A minibinder for a Planctomycetaceae thioesterase family protein

Target sequence: MDLPKIGTSHETTFIVEPQHAIPFPDLPPVLATPWIVWHLEATAYYMLQPTLPEGHITVGTHIELDHLAPALVGADISCRCKVVNVDGNVITLHVEALEGSETLSKGLHKRHVVDVIRFARRLEGKILTDSGPVTPLPPTKDEADT

Starting binder sequence: LKKPKWIDVMYPMEKFGPFSPMRVKLSDEADVQAWIQFFEQLLEKTDSPLRKRIYRRSIKALRAI

Backbone model:
Amino acid sequence: MDLPKIGTSHETTFIVEPQHAIPFPDLPPVLATPWIVWHLEATAYYMLQPTLPEGHITVGTHIELDHLAPALVGADISCRCKVVNVDGNVITLHVEALEGSETLSKGLHKRHVVDVIRFARRLEGKILTDSGPVTPLPPTKDEADT
Amino acid sequence: LKKPKWIDVMYPMEKFGPFSPMRVKLSDEADVQAWIQFFEQLLEKTDSPLRKRIYRRSIKALRAI
Repeated sequence: MDLPKIGTSHETTFIVEPQHAIPFPDLPPVLATPWIVWHLEATAYYMLQPTLPEGHITVGTHIELDHLAPALVGADISCRCKVVNVDGNVITLHVEALEGSETLSKGLHKRHVVDVIRFARRLEGKILTDSGPVTPLPPTKDEADT
Repeated sequence: LKKPKWIDVMYPMEKFGPFSPMRVKLSDEADVQAWIQFFEQLLEKTDSPLRKRIYRRSIKALRAI
């Protein structure tokens, strides 16, 4: 299994949806930061997944963004990520979101390579007594996309 | 919020149930409110008791700022 190489990059696009924009006084609704993070994380996740050993995923552990310009509902947003460092199981990426040639946000994102079963077990130990061991929570399309 | 703050949230992964413990930068009060609204939207849409607990914990932590 080859680790991701520094310089490896990926791009996805999305259209800003009304439910992911936040109204402000005297301004039209603008794309909210958490949904930018959502799409940047997904872009990095899908870029890295094919490079990993079987039974492993990456999980996000850090994100820091500079907010440079807003985007309105209906805007076509490009999400870009690029590997800038790999240190053991920690991958550091430069990330940015753009509308056309205009940079909307940019910053740093860190992901850790983890064994899925081991990671899920740790989460269960922290938060599980309400759900029980027989109720795994797969992401739904509606939960992830809306 | 006059200065940037960092808060740890349990950020949902797009594809599967495991949550990323993620540190996010909060630059001002608008960021705090944007993150609260994000988790409120997720809370409203999920039928999962586990996800509801996680989202409520994140909202409570954000409101305590």

The site combined a target strand, running from I57 to E64, with helical surfaces around P34, W38 and Y45 and around F119 to I127. The binder met it with two strands and two helices. All structures were computed, and every verdict on binding is a prediction from a modeled interface rather than a measurement. Each mutant was made from the best design so far, the incumbent, and compared with it.

W6L+E14Y left predicted affinity about the same, and the starting design stayed. In the first strand, leucine gave up tryptophan's packing on target H62 and E64, while the loop tyrosine extended the contact with target W38 to A42 and Y46. Loss and gain may have cancelled.

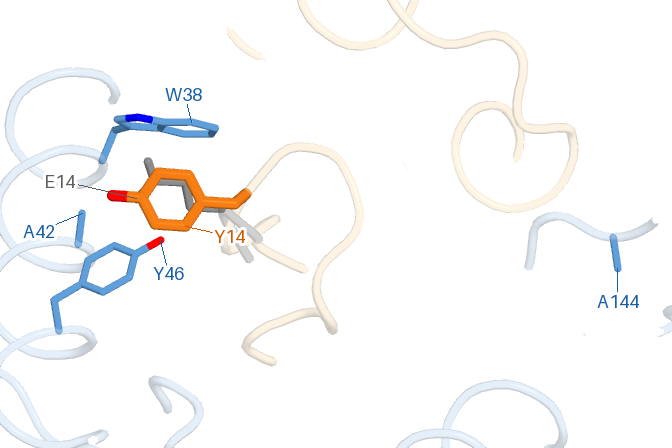
E14Y beside target W38, A42 and Y46, with the old side chain gray, the new one orange and target residues blue. These views use one predicted model apiece and draw its polar contacts as dashes; the text goes by what most predictions agree on, which may be fewer bonds.

P18V+K60R was far superior by the score and became the incumbent. In the second strand, proline had rested on target F119, whereas valine only grazed I57 and L123. Neither residue at position 60, in the second helix, held a steady contact. Elsewhere, binder K15 reached target Y46, binder F16 reached I57, and binder K25 formed a backbone hydrogen bond with I63. Removing proline's constraint may have let the strand settle.

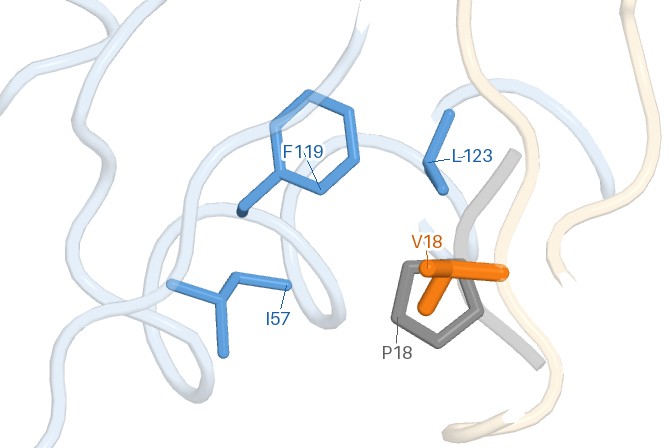
P18V with target I57, F119 and L123.

A34G+F38W was predicted to impair binding. In the first helix, glycine weakened alanine's contact with target P34, while tryptophan kept phenylalanine's partners, target P34, W35 and W38. The binder shifted, and its Y11 lost hydrogen bonds to the target backbone. A more flexible helix or a bulkier ring could have been responsible.

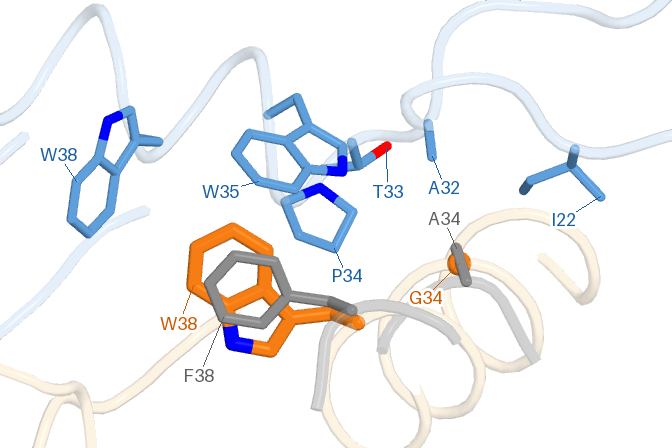
A34G+F38W near target P34, W35 and W38.

Predicted affinity was lower for K25S+Q37M. Serine kept the second strand's pairing with target I63 and added a hydrogen bond to the L65 backbone, but surrendered lysine's salt bridge to D66. Methionine, like the glutamine before it, merely brushed target I22 and P23. The binder moved, again losing the Y11 hydrogen bonds.

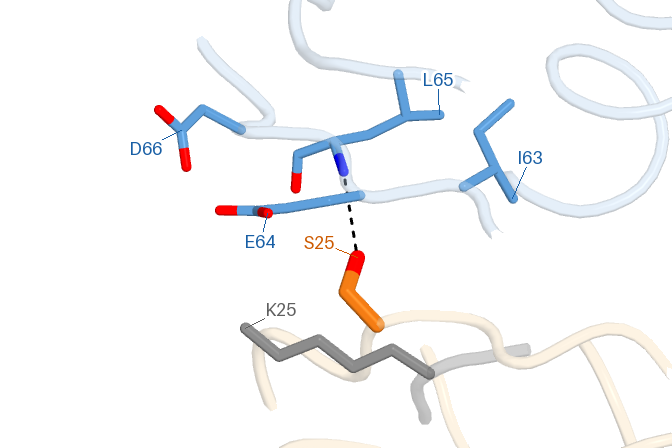
K25S alongside target I63, E64, L65 and D66.

P21R+R57K was expected to hurt. Proline in the second strand had packed on target V59 and F119; arginine left both and scarcely reached G60 and T61. Lysine in the second helix gained a salt bridge to target D130, apparently too little to replace a compact ring on a nonpolar surface.

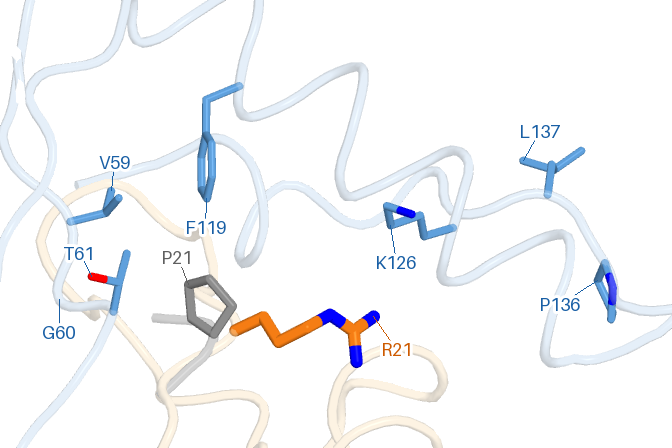
P21R with target V59, G60, T61 and F119.

E14F+M22Q was predicted to destabilize the complex severely. The loop phenylalanine spread from target W38 onto A42, Y45 and Y46. In the second strand, glutamine retained target G60, T61 and I63 but lost methionine's contacts with H62 and H109. Since a ring at position 14 had been tolerated earlier, the polar amide at 22 was the likelier cause.

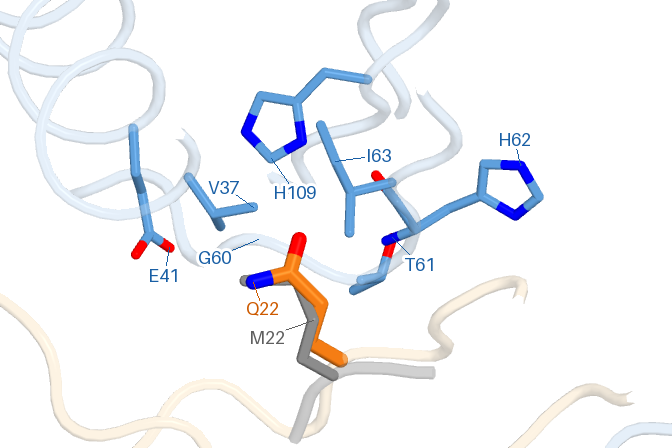
M22Q among target G60, T61, H62, I63 and H109.

K15Y+M22F was far inferior by the score. The loop tyrosine added target A42 and Y45 to lysine's contact with Y46, and phenylalanine reached V37 and E41 while leaving H62. However, binder V24 and K25 lost their hold on target I63. A rigid ring may have pried apart strands that flexible methionine allowed to pair.

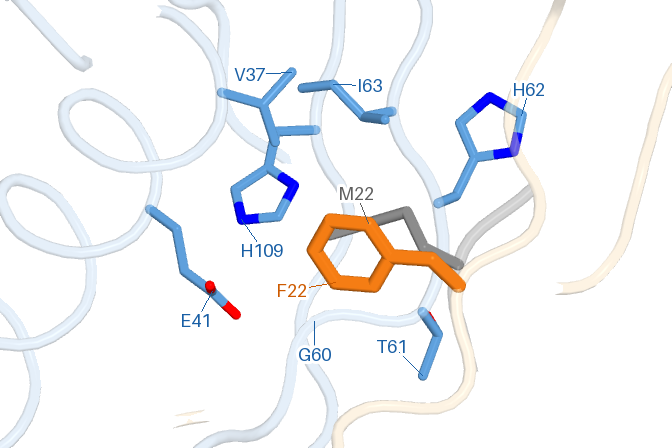
M22F with target V37, E41, H62, I63 and H109.

Q37M+F38L had much lower predicted affinity. Methionine now packed on target I22, but leucine, while still touching P34 and W35, lost phenylalanine's contact with target W38. The first helix seemed to need that aromatic partnership more than extra packing at its edge.

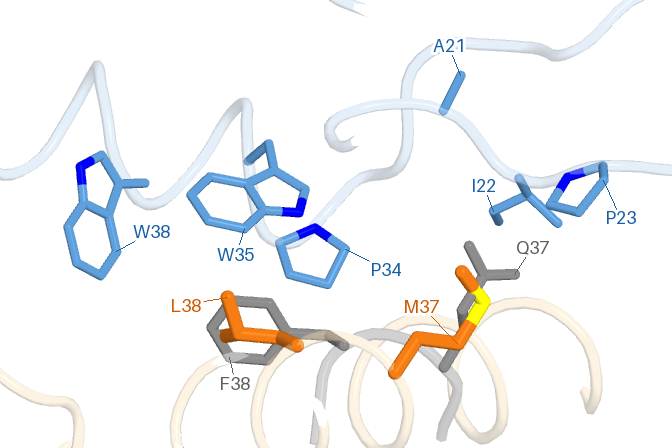
Q37M+F38L near target I22, P34, W35 and W38.

I7V+D28S was predicted to improve binding and became the incumbent. Neither position, in the first strand and a loop respectively, touched the target steadily before or after, and binder D31 lost a hydrogen bond to target H67. The contacts did not explain the gain.

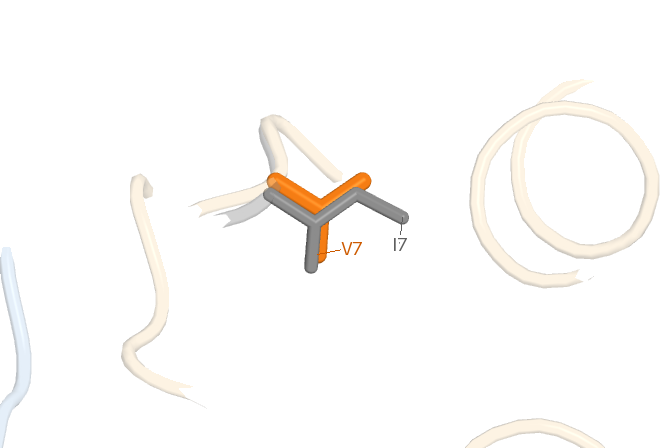
I7V, with no target residue close enough to be drawn.

M13N+F38W was expected to hurt greatly. Methionine in the first strand had lain on target Y45 and V59, which the shorter, polar asparagine only skimmed. Tryptophan this time missed target W38. The binder shifted, pulling its M10 off target L123 and its Y11 off V37, so both edits plausibly disturbed the packing.

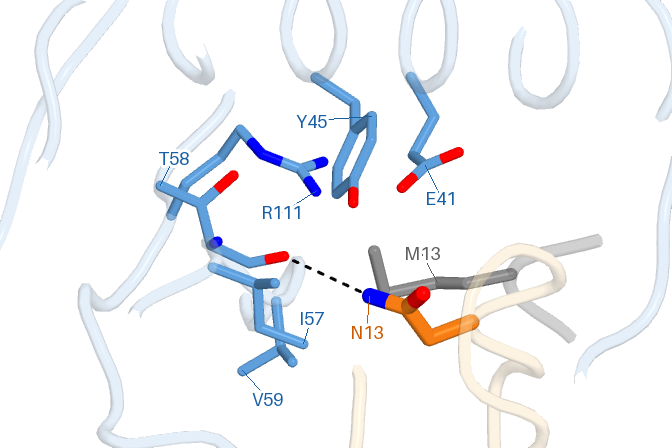
M13N with target Y45, I57, T58 and V59.

Predicted affinity was also far lower for M13E+D31S. Glutamate kept target V59 and gained a salt bridge to R111 and a hydrogen bond to the G60 backbone, but it left Y45 and sat near the like charge of E41. Serine lost aspartate's hydrogen bond from the first helix to target T33, and the binder shifted. The new polar bonds probably could not repay the lost contacts and the repulsion.

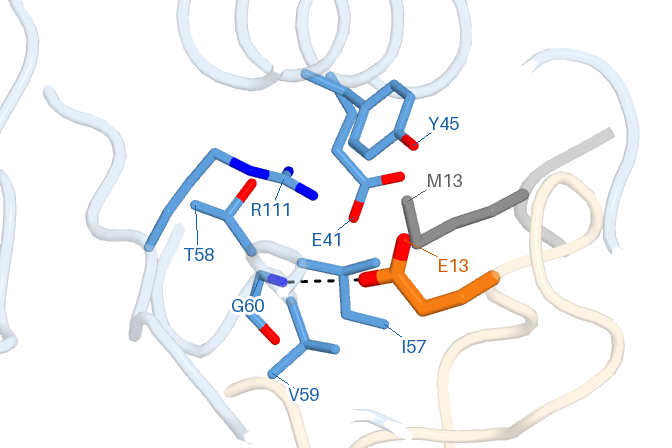
M13E beside target E41, Y45, V59 and R111.

V18A+F38Y was predicted to impair binding sharply. Alanine, like valine, made only a glancing contact. Tyrosine kept target P34 and W35 but lost W38, and the displaced binder gave up the Y11 hydrogen bonds. There may have been no room for the added hydroxyl.

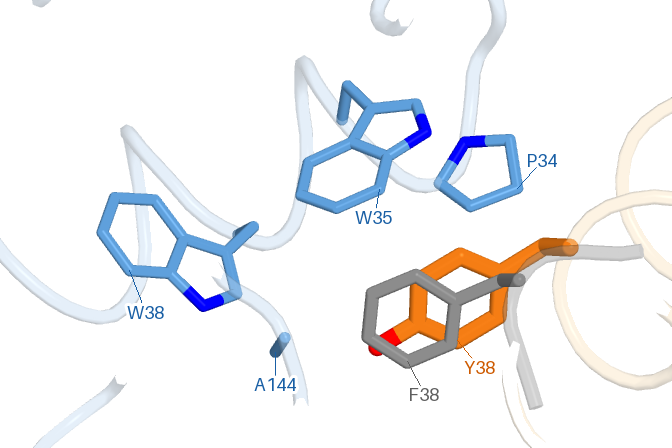
F38Y with target P34, W35 and W38.

A34M+W35I proved far inferior by the score. In the first helix, alanine had sat lightly against target I22, A32 and P34, and tryptophan had covered P34 and V37. The mutant could not be placed reliably on the target, so crowding by methionine and loss of the broad ring remained only possible explanations.

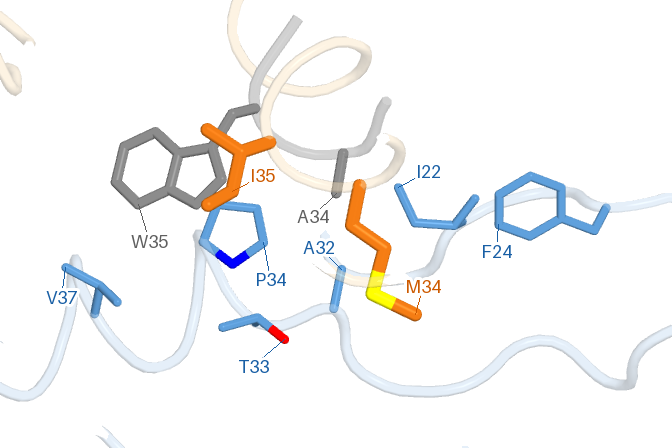
A34M+W35I near target I22, A32, P34 and V37.

R23T+R57M made little difference to predicted affinity and was not kept. Threonine preserved the second strand's hydrogen bonds to target T61 and I63, which used the backbone and so did not require arginine. Methionine lost the second helix's hydrogen bond to the target S131 backbone at no evident net cost.

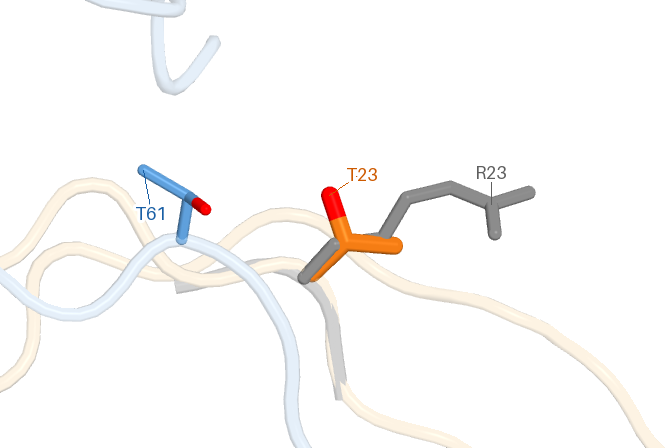
R23T beside target T61.

F19L+R23Q was predicted to destabilize the complex greatly. Glutamine kept the strand pairing and added a hydrogen bond to target H62. Leucine, though, barely reached target L123, on which phenylalanine had packed, and neighboring binder S20 lost target E41 and G60. The ring at 19 may have braced this part of the second strand.

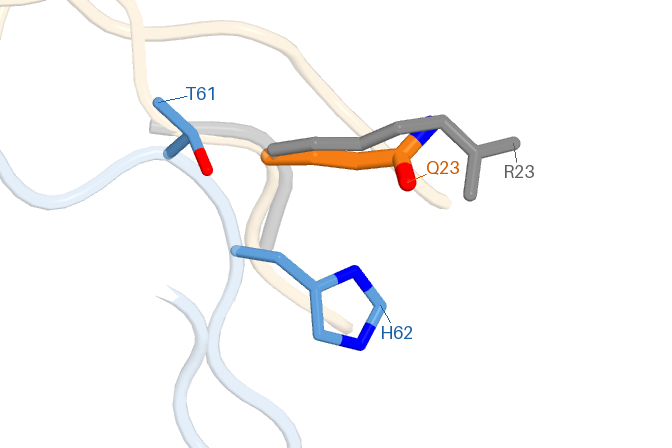
R23Q with target T61 and H62.

F16M+F19H gave much lower predicted affinity. The loop residue moved from target Y45 to I57, and histidine made only slight contact with F119 and L123. The binder shifted and its S20 again lost target E41 and G60, suggesting that a smaller, polar ring was no substitute at 19.

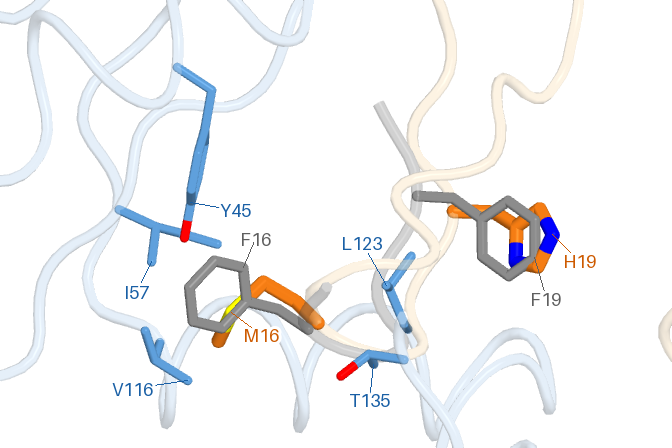
F16M+F19H near target Y45, I57 and L123.

F16L+F19Q was likewise expected to hurt badly. Leucine exchanged target Y45 for I57, and glutamine hardly touched L123. The same S20 contacts disappeared, a pattern shared by every replacement of F19.

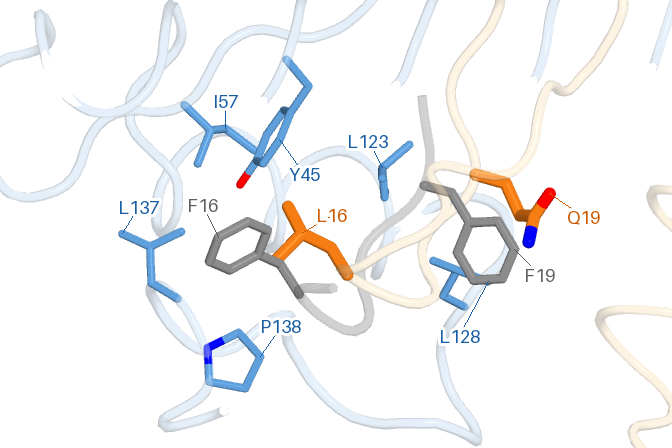
F16L+F19Q near target Y45, I57 and L123.

F16Q+I54A was superior by the score and became the incumbent. Glutamine kept the loop on target Y45, and alanine kept the second helix on I127. Binder F19 now also reached I127, and binder L50 reached E124, perhaps because the smaller residue at 54 allowed a closer approach. Position 16 thus did not require a ring, which pointed further to F19 in the preceding losses.

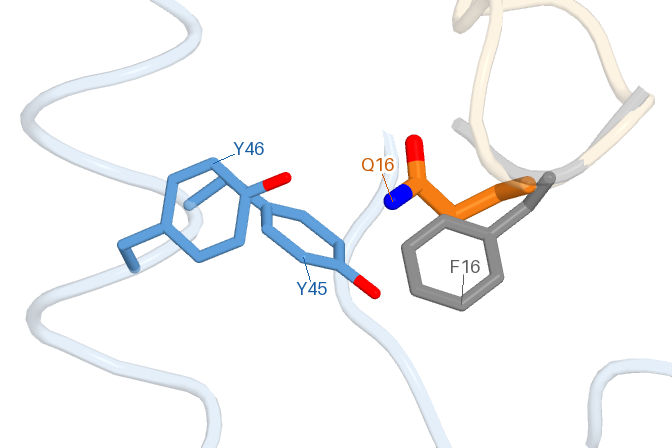
F16Q with target Y45 and Y46.

This mutant was the best overall, carrying I7V+D28S, P18V+K60R and F16Q+I54A, and its predicted affinity was far higher than that of the start.

Final binder sequence: LKKPKWVDVMYPMEKQGVFSPMRVKLSSEADVQAWIQFFEQLLEKTDSPLRKRAYRRSIRALRAI

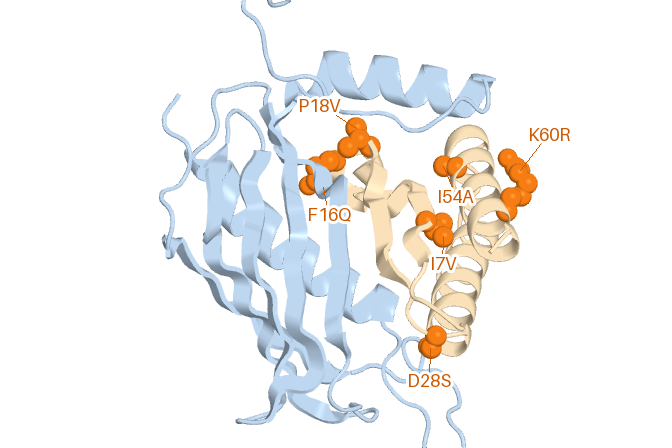
The final complex, with the target pale blue, the binder pale orange and side chains that differ from the start as orange spheres.

Because the edits came in pairs, lessons about single positions remain inferences. The predictions favor a binder strand paired through positions 23 and 25 with target T61 and I63, with compact P21 on target V59 and F119 and flexible, nonpolar M22 reaching H109. They favor methionine at 13 against target Y45 and V59, and phenylalanine at 19 against L123 and I127. Around target P34 and W38, they favor a small alanine at 34, tryptophan at 35 and phenylalanine specifically at 38, with binder Y11 hydrogen-bonded to the target backbone. Positions 16, 23 and 54 allowed more freedom. The changes to avoid are polar side chains at 13, 19, 21 or 22, a rigid ring at 22, a smaller residue at 19, and any new contact gained at the expense of the strand pairing or the seating of Y11 and S20.